# Designing a minibinder for a winged helix-turn-helix regulator

The target was a winged helix-turn-helix transcriptional regulator from Campylobacterales.

Target sequence: MEKLVQTAKILSDINRVKILGLMQREKELCVCEICDTLKLSQPLVSRHLKQMREADLVETSQSGKWVIYKLKPNNTIDCFLKELQKSIQELPQIISCQKI

Starting binder sequence: SSEEELKEKAKAIGSELMKKAEETGDKEYYKKAADIYEKAVDQVKDEDIKIELGANLNFAYSKLKQ

Modelled complex:
Amino acid sequence: MEKLVQTAKILSDINRVKILGLMQREKELCVCEICDTLKLSQPLVSRHLKQMREADLVETSQSGKWVIYKLKPNNTIDCFLKELQKSIQELPQIISCQKI
Amino acid sequence: SSEEELKEKAKAIGSELMKKAEETGDKEYYKKAADIYEKAVDQVKDEDIKIELGANLNFAYSKLKQ
Repeated sequence: MEKLVQTAKILSDINRVKILGLMQREKELCVCEICDTLKLSQPLVSRHLKQMREADLVETSQSGKWVIYKLKPNNTIDCFLKELQKSIQELPQIISCQKI
Repeated sequence: SSEEELKEKAKAIGSELMKKAEETGDKEYYKKAADIYEKAVDQVKDEDIKIELGANLNFAYSKLKQ
């Protein structure tokens, strides 16, 4: 029951929902792309990503010195993601980082 | 833990350097911040600490490329 509440709290913030939508659309993101695309500060985005990672909604991988974020498979939020998919094109076009 | 303390120290120093970079427009401060974060990442083993420091490092890198 506590995990459901944690997940619901993550989904209750508009900026975290926008980040989920960007990940659904773009597949892989770094923190700078999220900051630039959503016009959010790095401390805020990093805090959101930490909370989402701790809730098992996102996972990370390493590409050289770059930390890459993507959606972690999670059956608990499948219906939410299906509904979110209907509006992901309303999110801004990605502002990509060069990862070299 | 000592890794948590190293992380917090690196974040404090890096944050001040990045703030100076924004205030002055001098990108050398972003480079100094990146050096601090990179050294800290190399010294820790905890994956969550590496990710947190890595995100700060990646942001500093992105500003150097602009």

All the structures and binding effects you will meet here were computed rather than measured, and they could be mistaken.

## A55D

Under A55D, the interface with the target was predicted to become stronger. Position 55 lay in the binder's third helix, where alanine had rested against the target's V31. Aspartate kept that contact and reached on to the target's Y69, touching it and forming a hydrogen bond.

Why might that help? Alanine offers only a methyl group, whereas aspartate carries a carboxylate that can accept a hydrogen bond from a tyrosine hydroxyl. The gain probably came from giving this polar group a partner. A55D was carried forward.

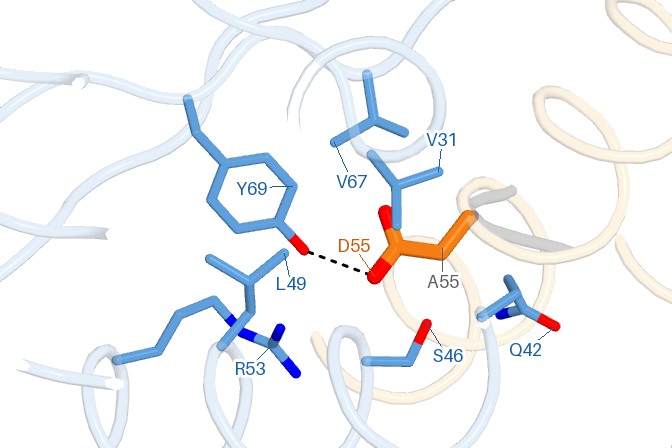
The A55D replacement among target residues including V31, S46 and Y69, with the old side chain in gray, the new one in orange and the target's residues in blue. Here and below, any dashes link polar atoms that lie close in one sampled model; some don't hold up in repeat predictions, and the text doesn't count them.

## Y30F

The Y30F substitution enhanced predicted affinity for the target. This position sat in the binder's second helix, and neither tyrosine nor phenylalanine made lasting contact with the target. The differences appeared elsewhere: binder E38 lay against target K65, and binder D55 against target S46.

Removing the hydroxyl may have subtly changed how the binder's helices settled together, but the contacts did not establish a cause. Y30F joined A55D in the best design so far.

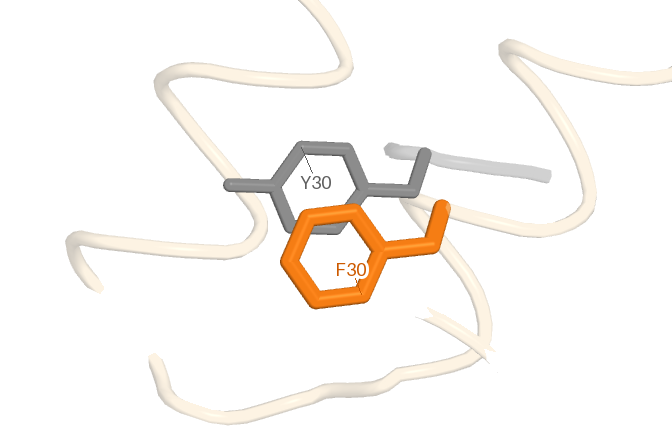
The Y30F replacement, with no target residue near enough to be drawn.

## E52K

The E52K change hurt binding in the prediction. In the binder's third helix, E52 had formed a salt bridge with the target's K50. Lysine lost that bridge and only grazed the target's Q42 and S46.

Think about the charges here. A negative side chain beside K50 had become a positive one, so repulsion between the lysines was a plausible cause. The binder kept E52.

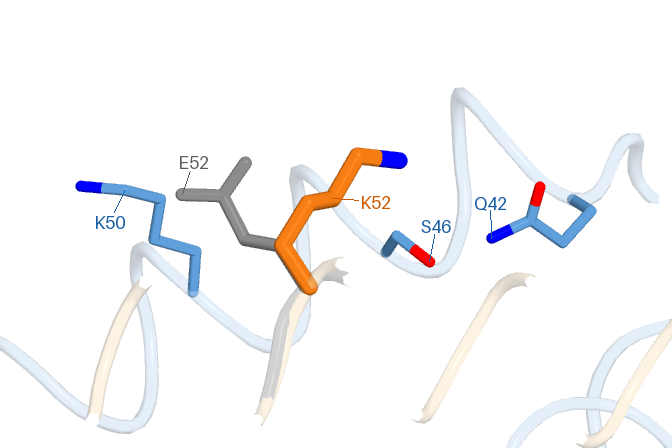
The E52K replacement with target residues Q42, S46 and K50.

## N56E and N58W

N56E and N58W, when placed together in the best design so far, shifted predicted binding very unfavorably. Both asparagines belonged to the binder's third helix. N56 had made a hydrogen bond to the target's Q42. N58 had lain against the target's W66 while hydrogen bonding to the backbone of target K65 and V67. After the replacements, the binder could not be placed on the target with any confidence.

An asparagine amide can both donate and accept hydrogen bonds, which suits it to an exposed stretch of backbone. A bulky tryptophan could hardly reproduce that arrangement. Still, position 56 gained a charge at the same time, so we cannot assign the loss to either replacement. Both were dropped.

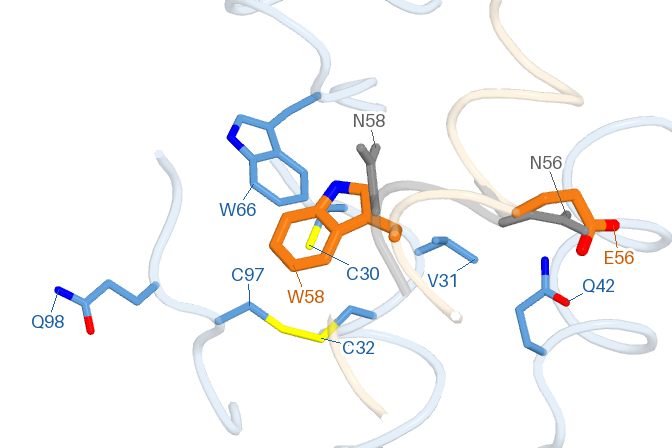
The N56E and N58W replacements with target residues including V31, C32, Q42 and W66.

## D55N and N58R

The variant carrying D55N and N58R behaved, in the prediction, as a severely compromised binder. In the best design so far, binder D55 touched the target's V31, S46 and Y69 and hydrogen bonded to the latter two, while binder N58 held the target's backbone around W66. With the new pair, no reliable binding arrangement emerged.

D55N removed a negative charge, and N58R exchanged a short amide for a long, positive side chain. Notice that this design and the previous one both gave up N58. That suggested an important role for it, although neither design changed it alone. D55 and N58 stayed.

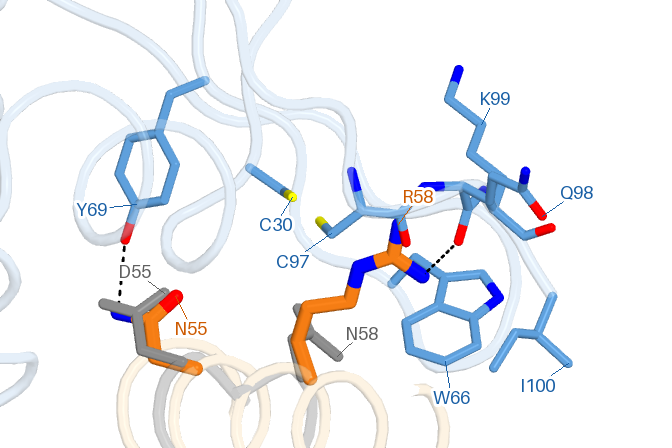
The D55N and N58R replacements with target residues including W66, Y69, Q98 and I100.

## E52Q

With E52Q, the variant was predicted to bind about as strongly as the best design so far. The salt bridge from binder position 52 to target K50 disappeared, and glutamine merely brushed the target's K50 and R53.

Now compare this with E52K. Both replacements removed the bridge, yet only lysine carried a penalty. The likely lesson was that this positive patch tolerated a neutral neighbor but disfavored another positive charge. With nothing gained, E52 was retained.

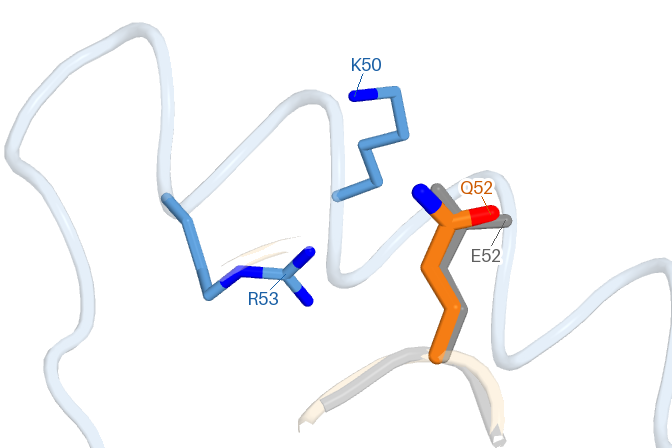
The E52Q replacement with target residues K50 and R53.

## Y61F

Under Y61F, the modelled interface became neither stronger nor weaker. Toward the end of the binder's third helix, tyrosine had lain against the target's K65 and W66, and phenylalanine did the same.

The hydroxyl therefore seemed dispensable. What both residues offered was a nonpolar surface, suitable for a tryptophan ring and the hydrocarbon stretch of a lysine. Y61F was not carried forward.

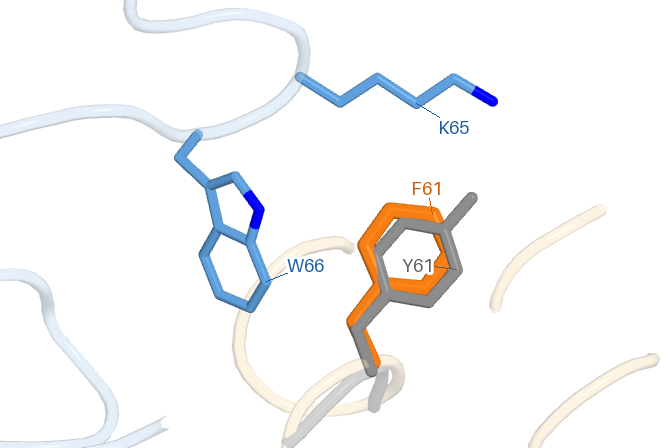
The Y61F replacement with target residues K65 and W66.

## E38Q and K65E

The paired E38Q and K65E substitutions reduced predicted affinity for the target. Take care here, because both chains had a K65. Binder E38, in the second helix, had formed a salt bridge with the target's K65, and glutamine made no persistent contact in its place. The binder's own K65, at the end of the third helix, had rested against target I100, whereas glutamate only skimmed target W66 and Q98.

Losing either the charge pair or the contact with I100 could have accounted for the decline. Neither replacement was kept.

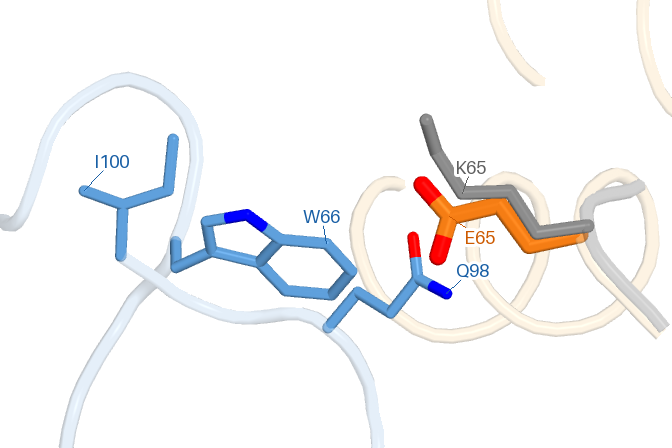
The binder's K65E replacement with target residues W66, Q98 and I100.

## K65V

The binder's K65V change hurt predicted binding. Valine still touched the target's I100, as lysine had, while farther away binder D55 lost its close contact with target S46.

So simply touching I100 was apparently not enough. Lysine's reach or its positive charge may have mattered, and both were also diminished or lost in K65E. Valine, which branches close to the backbone, is also less comfortable in a helix. The contacts could not distinguish these explanations, and the binder kept K65.

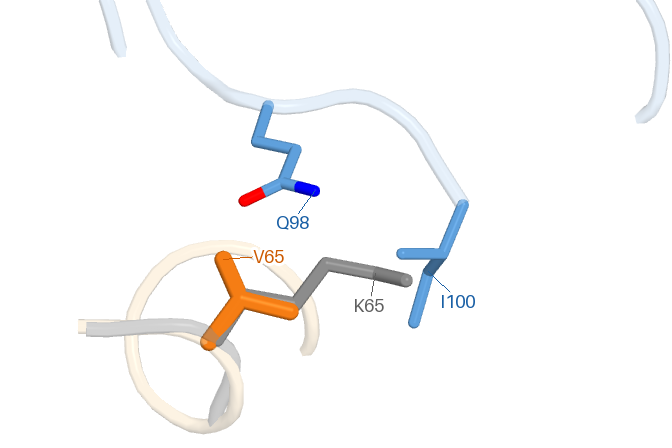
The binder's K65V replacement with target residues Q98 and I100.

## F59N

F59N, when placed in the best design so far, unfavorably shifted computed binding. From the binder's third helix, phenylalanine had covered the target's C32, C35 and Q42. Asparagine retained only Q42.

Cysteine side chains are fairly hydrophobic, and a polar amide probably made a poor neighbor for this patch, as it would give up favorable contact with water for little in return. F59 remained.

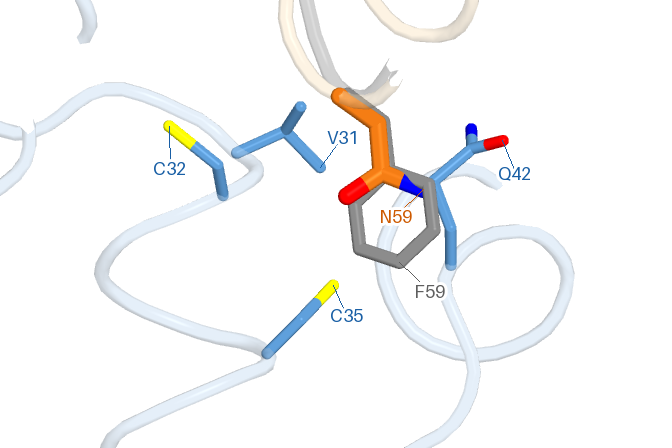
The F59N replacement with target residues V31, C32, C35 and Q42.

## F59V

Variant F59V was predicted to behave as a binder equivalent to the best design so far. Like asparagine, valine touched target Q42 and no longer reached the cysteines. Elsewhere, close contacts from binder D55 to target S46 and from binder K65 to target I100 also fell away.

Here was a useful comparison: valine and asparagine had the same partner but different outcomes. Lost cysteine contacts alone could not explain the F59N result, and nonpolar character seemed to matter more than size. F59V brought no advantage and was set aside.

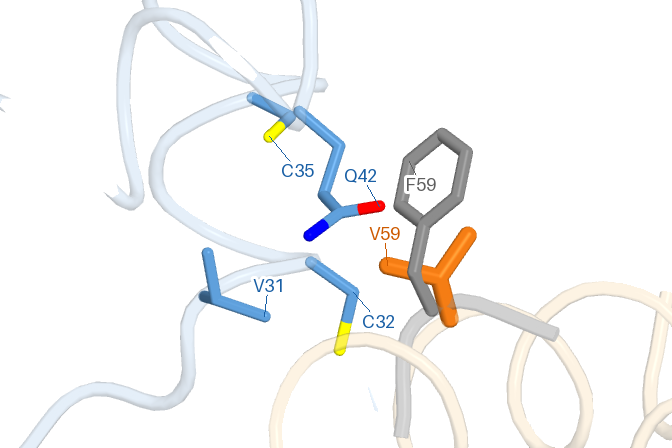
The F59V replacement with target residues V31, C32, C35 and Q42.

## N56P

With N56P, the variant was expected to bind more strongly than the best design so far. Binder N56 had hydrogen bonded to target Q42, and proline instead nestled against that residue. Elsewhere, binder E38 lost its close packing with target K65.

You might not expect this within a helix, since proline lacks the backbone hydrogen that helices normally use. Perhaps its rigid ring fitted well against Q42, or favored a local shape that suited the target. The contacts left this open, but the hydrogen bond was evidently not essential. N56P was carried forward.

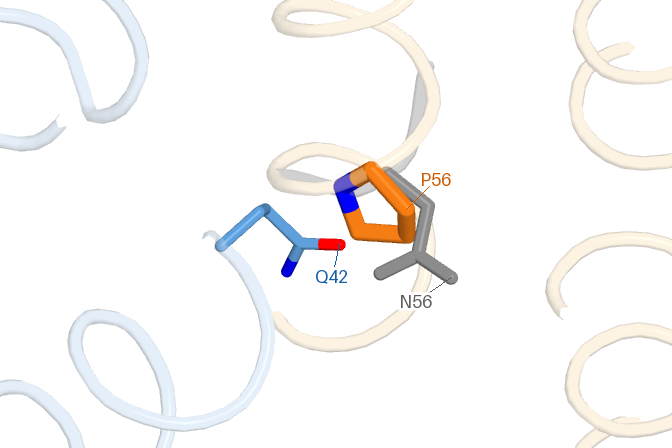
The N56P replacement with target residue Q42.

## F59I and K63R

Under F59I and K63R together, the predicted interface stayed about as strong as before. Binder I59 kept contact with the target's C32 and Q42 and exchanged C35 for V31. One helical turn along, binder R63 preserved the salt bridge that K63 had made with target D36. Elsewhere, binder D48 gained a salt bridge to target R53, while binder Q66 lost its hydrogen bond to target D36.

Each replacement conserved the local chemistry, nonpolar at 59 and positive at 63. That fitted the result, although opposing effects could have cancelled. Neither was adopted.

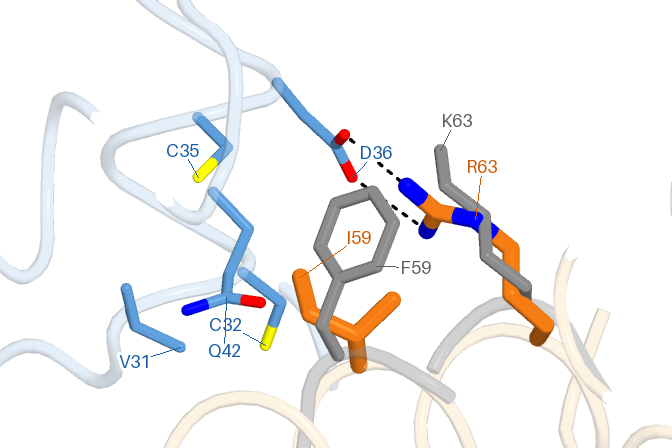
The F59I and K63R replacements with target residues V31, C32, C35, D36 and Q42.

## I51L

The I51L substitution sharply reduced predicted affinity for the target. In the binder's third helix, isoleucine had fitted against the target's R53 and T60. Leucine touched both and added target V67, and binder D48 gained a salt bridge to target R53.

From the contacts alone, you would have expected an improvement, so they did not explain the result. Leucine and isoleucine contain the same atoms but branch at different places, and this site may have required isoleucine's particular shape. I51 stayed.

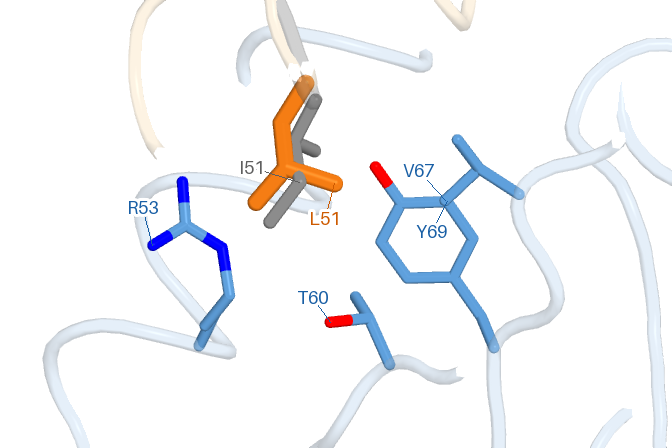
The I51L replacement with target residues R53, T60, V67 and Y69.

## D48A and Y61K

The combined D48A and Y61K change hurt binding in the model. Early in the binder's third helix, D48 had been in only marginal contact with target R53, and alanine found no regular partner. At binder position 61, lysine retained target W66 but lost target K65. Binder E38 and L57 both came to lie against that target lysine.

A positive charge near the target's K65 may have been unwelcome, and removing a negative charge near its R53 may also have cost something. The two effects could not be separated, and both replacements were discarded.

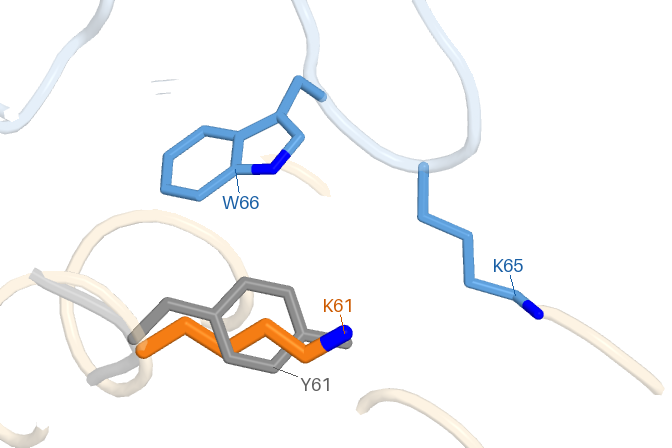
The Y61K replacement with target residues K65 and W66.

## Y61M and L64A

Y61M and L64A, when placed in the best design so far, favorably shifted predicted binding. Binder M61 touched the target's K65 and W66, just as tyrosine had. At position 64, in the same helix, neither leucine nor alanine made sustained contact with the target. Binder E38 regained its close packing against target K65.

Flexible, nonpolar methionine may have molded itself better to its partners, or the small, helix-favoring alanine may have helped indirectly. Neither was tried alone, so the credit belonged to the pair, and both were kept.

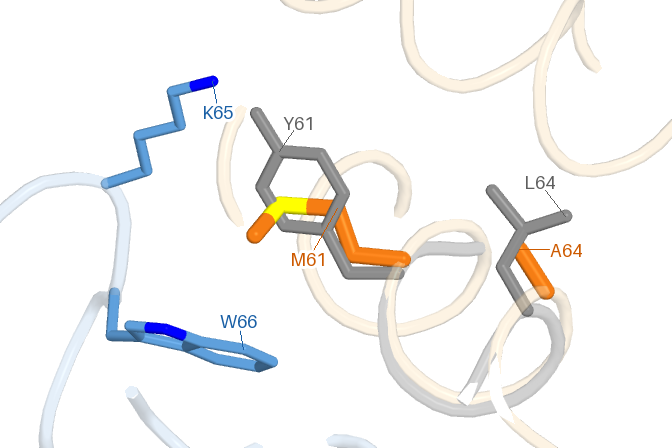
The Y61M and L64A replacements with target residues K65 and W66.

## What this target wanted from a binder

The best design overall carried Y30F, A55D, N56P, Y61M and L64A. It was predicted to bind far better than the starting design, with a confidently modelled interface.

Final binder sequence: SSEEELKEKAKAIGSELMKKAEETGDKEYFKKAADIYEKAVDQVKDEDIKIELGDPLNFAMSKAKQ

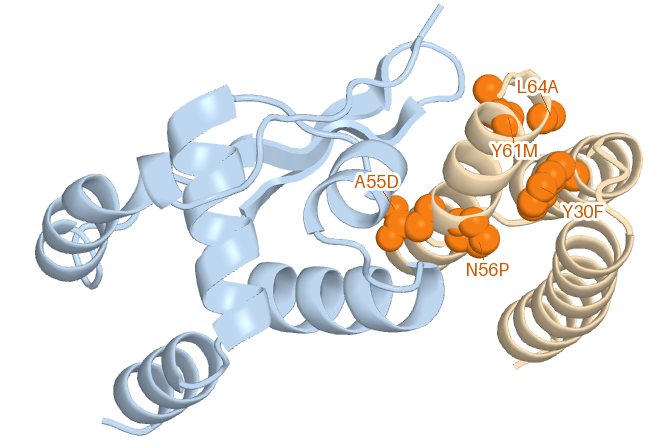
The whole final complex, with the target in pale blue, the binder in pale orange and the side chains that differ from the start as orange spheres.

So what should you take away? The binder's third helix carried most of the interface. At its center, the predictions favored aspartate at 55, hydrogen bonding to target S46 and Y69, and asparagine at 58, meeting the backbone of target K65 and V67, though N58 was only ever replaced alongside another residue.

Around these, they favored isoleucine at 51 against target R53 and T60, and proline at 56 against target Q42. Position 59 suited a nonpolar side chain near target C32 and Q42, with some freedom in size. Position 61 suited an uncharged, largely nonpolar one against target K65 and W66, with methionine in the best combination. Away from the interface, F30 was preferred, and A64 came along with M61.

At the edges, the favored design paired binder E38 with target K65, E52 with target K50, and K63 with target D36, although neutral glutamine also served at 52. The binder's K65 was best left as lysine, which hydrogen bonded to the backbone of target I100.

Finally, the predictions argued against lysine at 52, asparagine at 59, valine at 65 and especially leucine at 51. More tentatively, because those replacements came in pairs, they discouraged large residues at 58, a positive charge at 61 and a negative one at 65.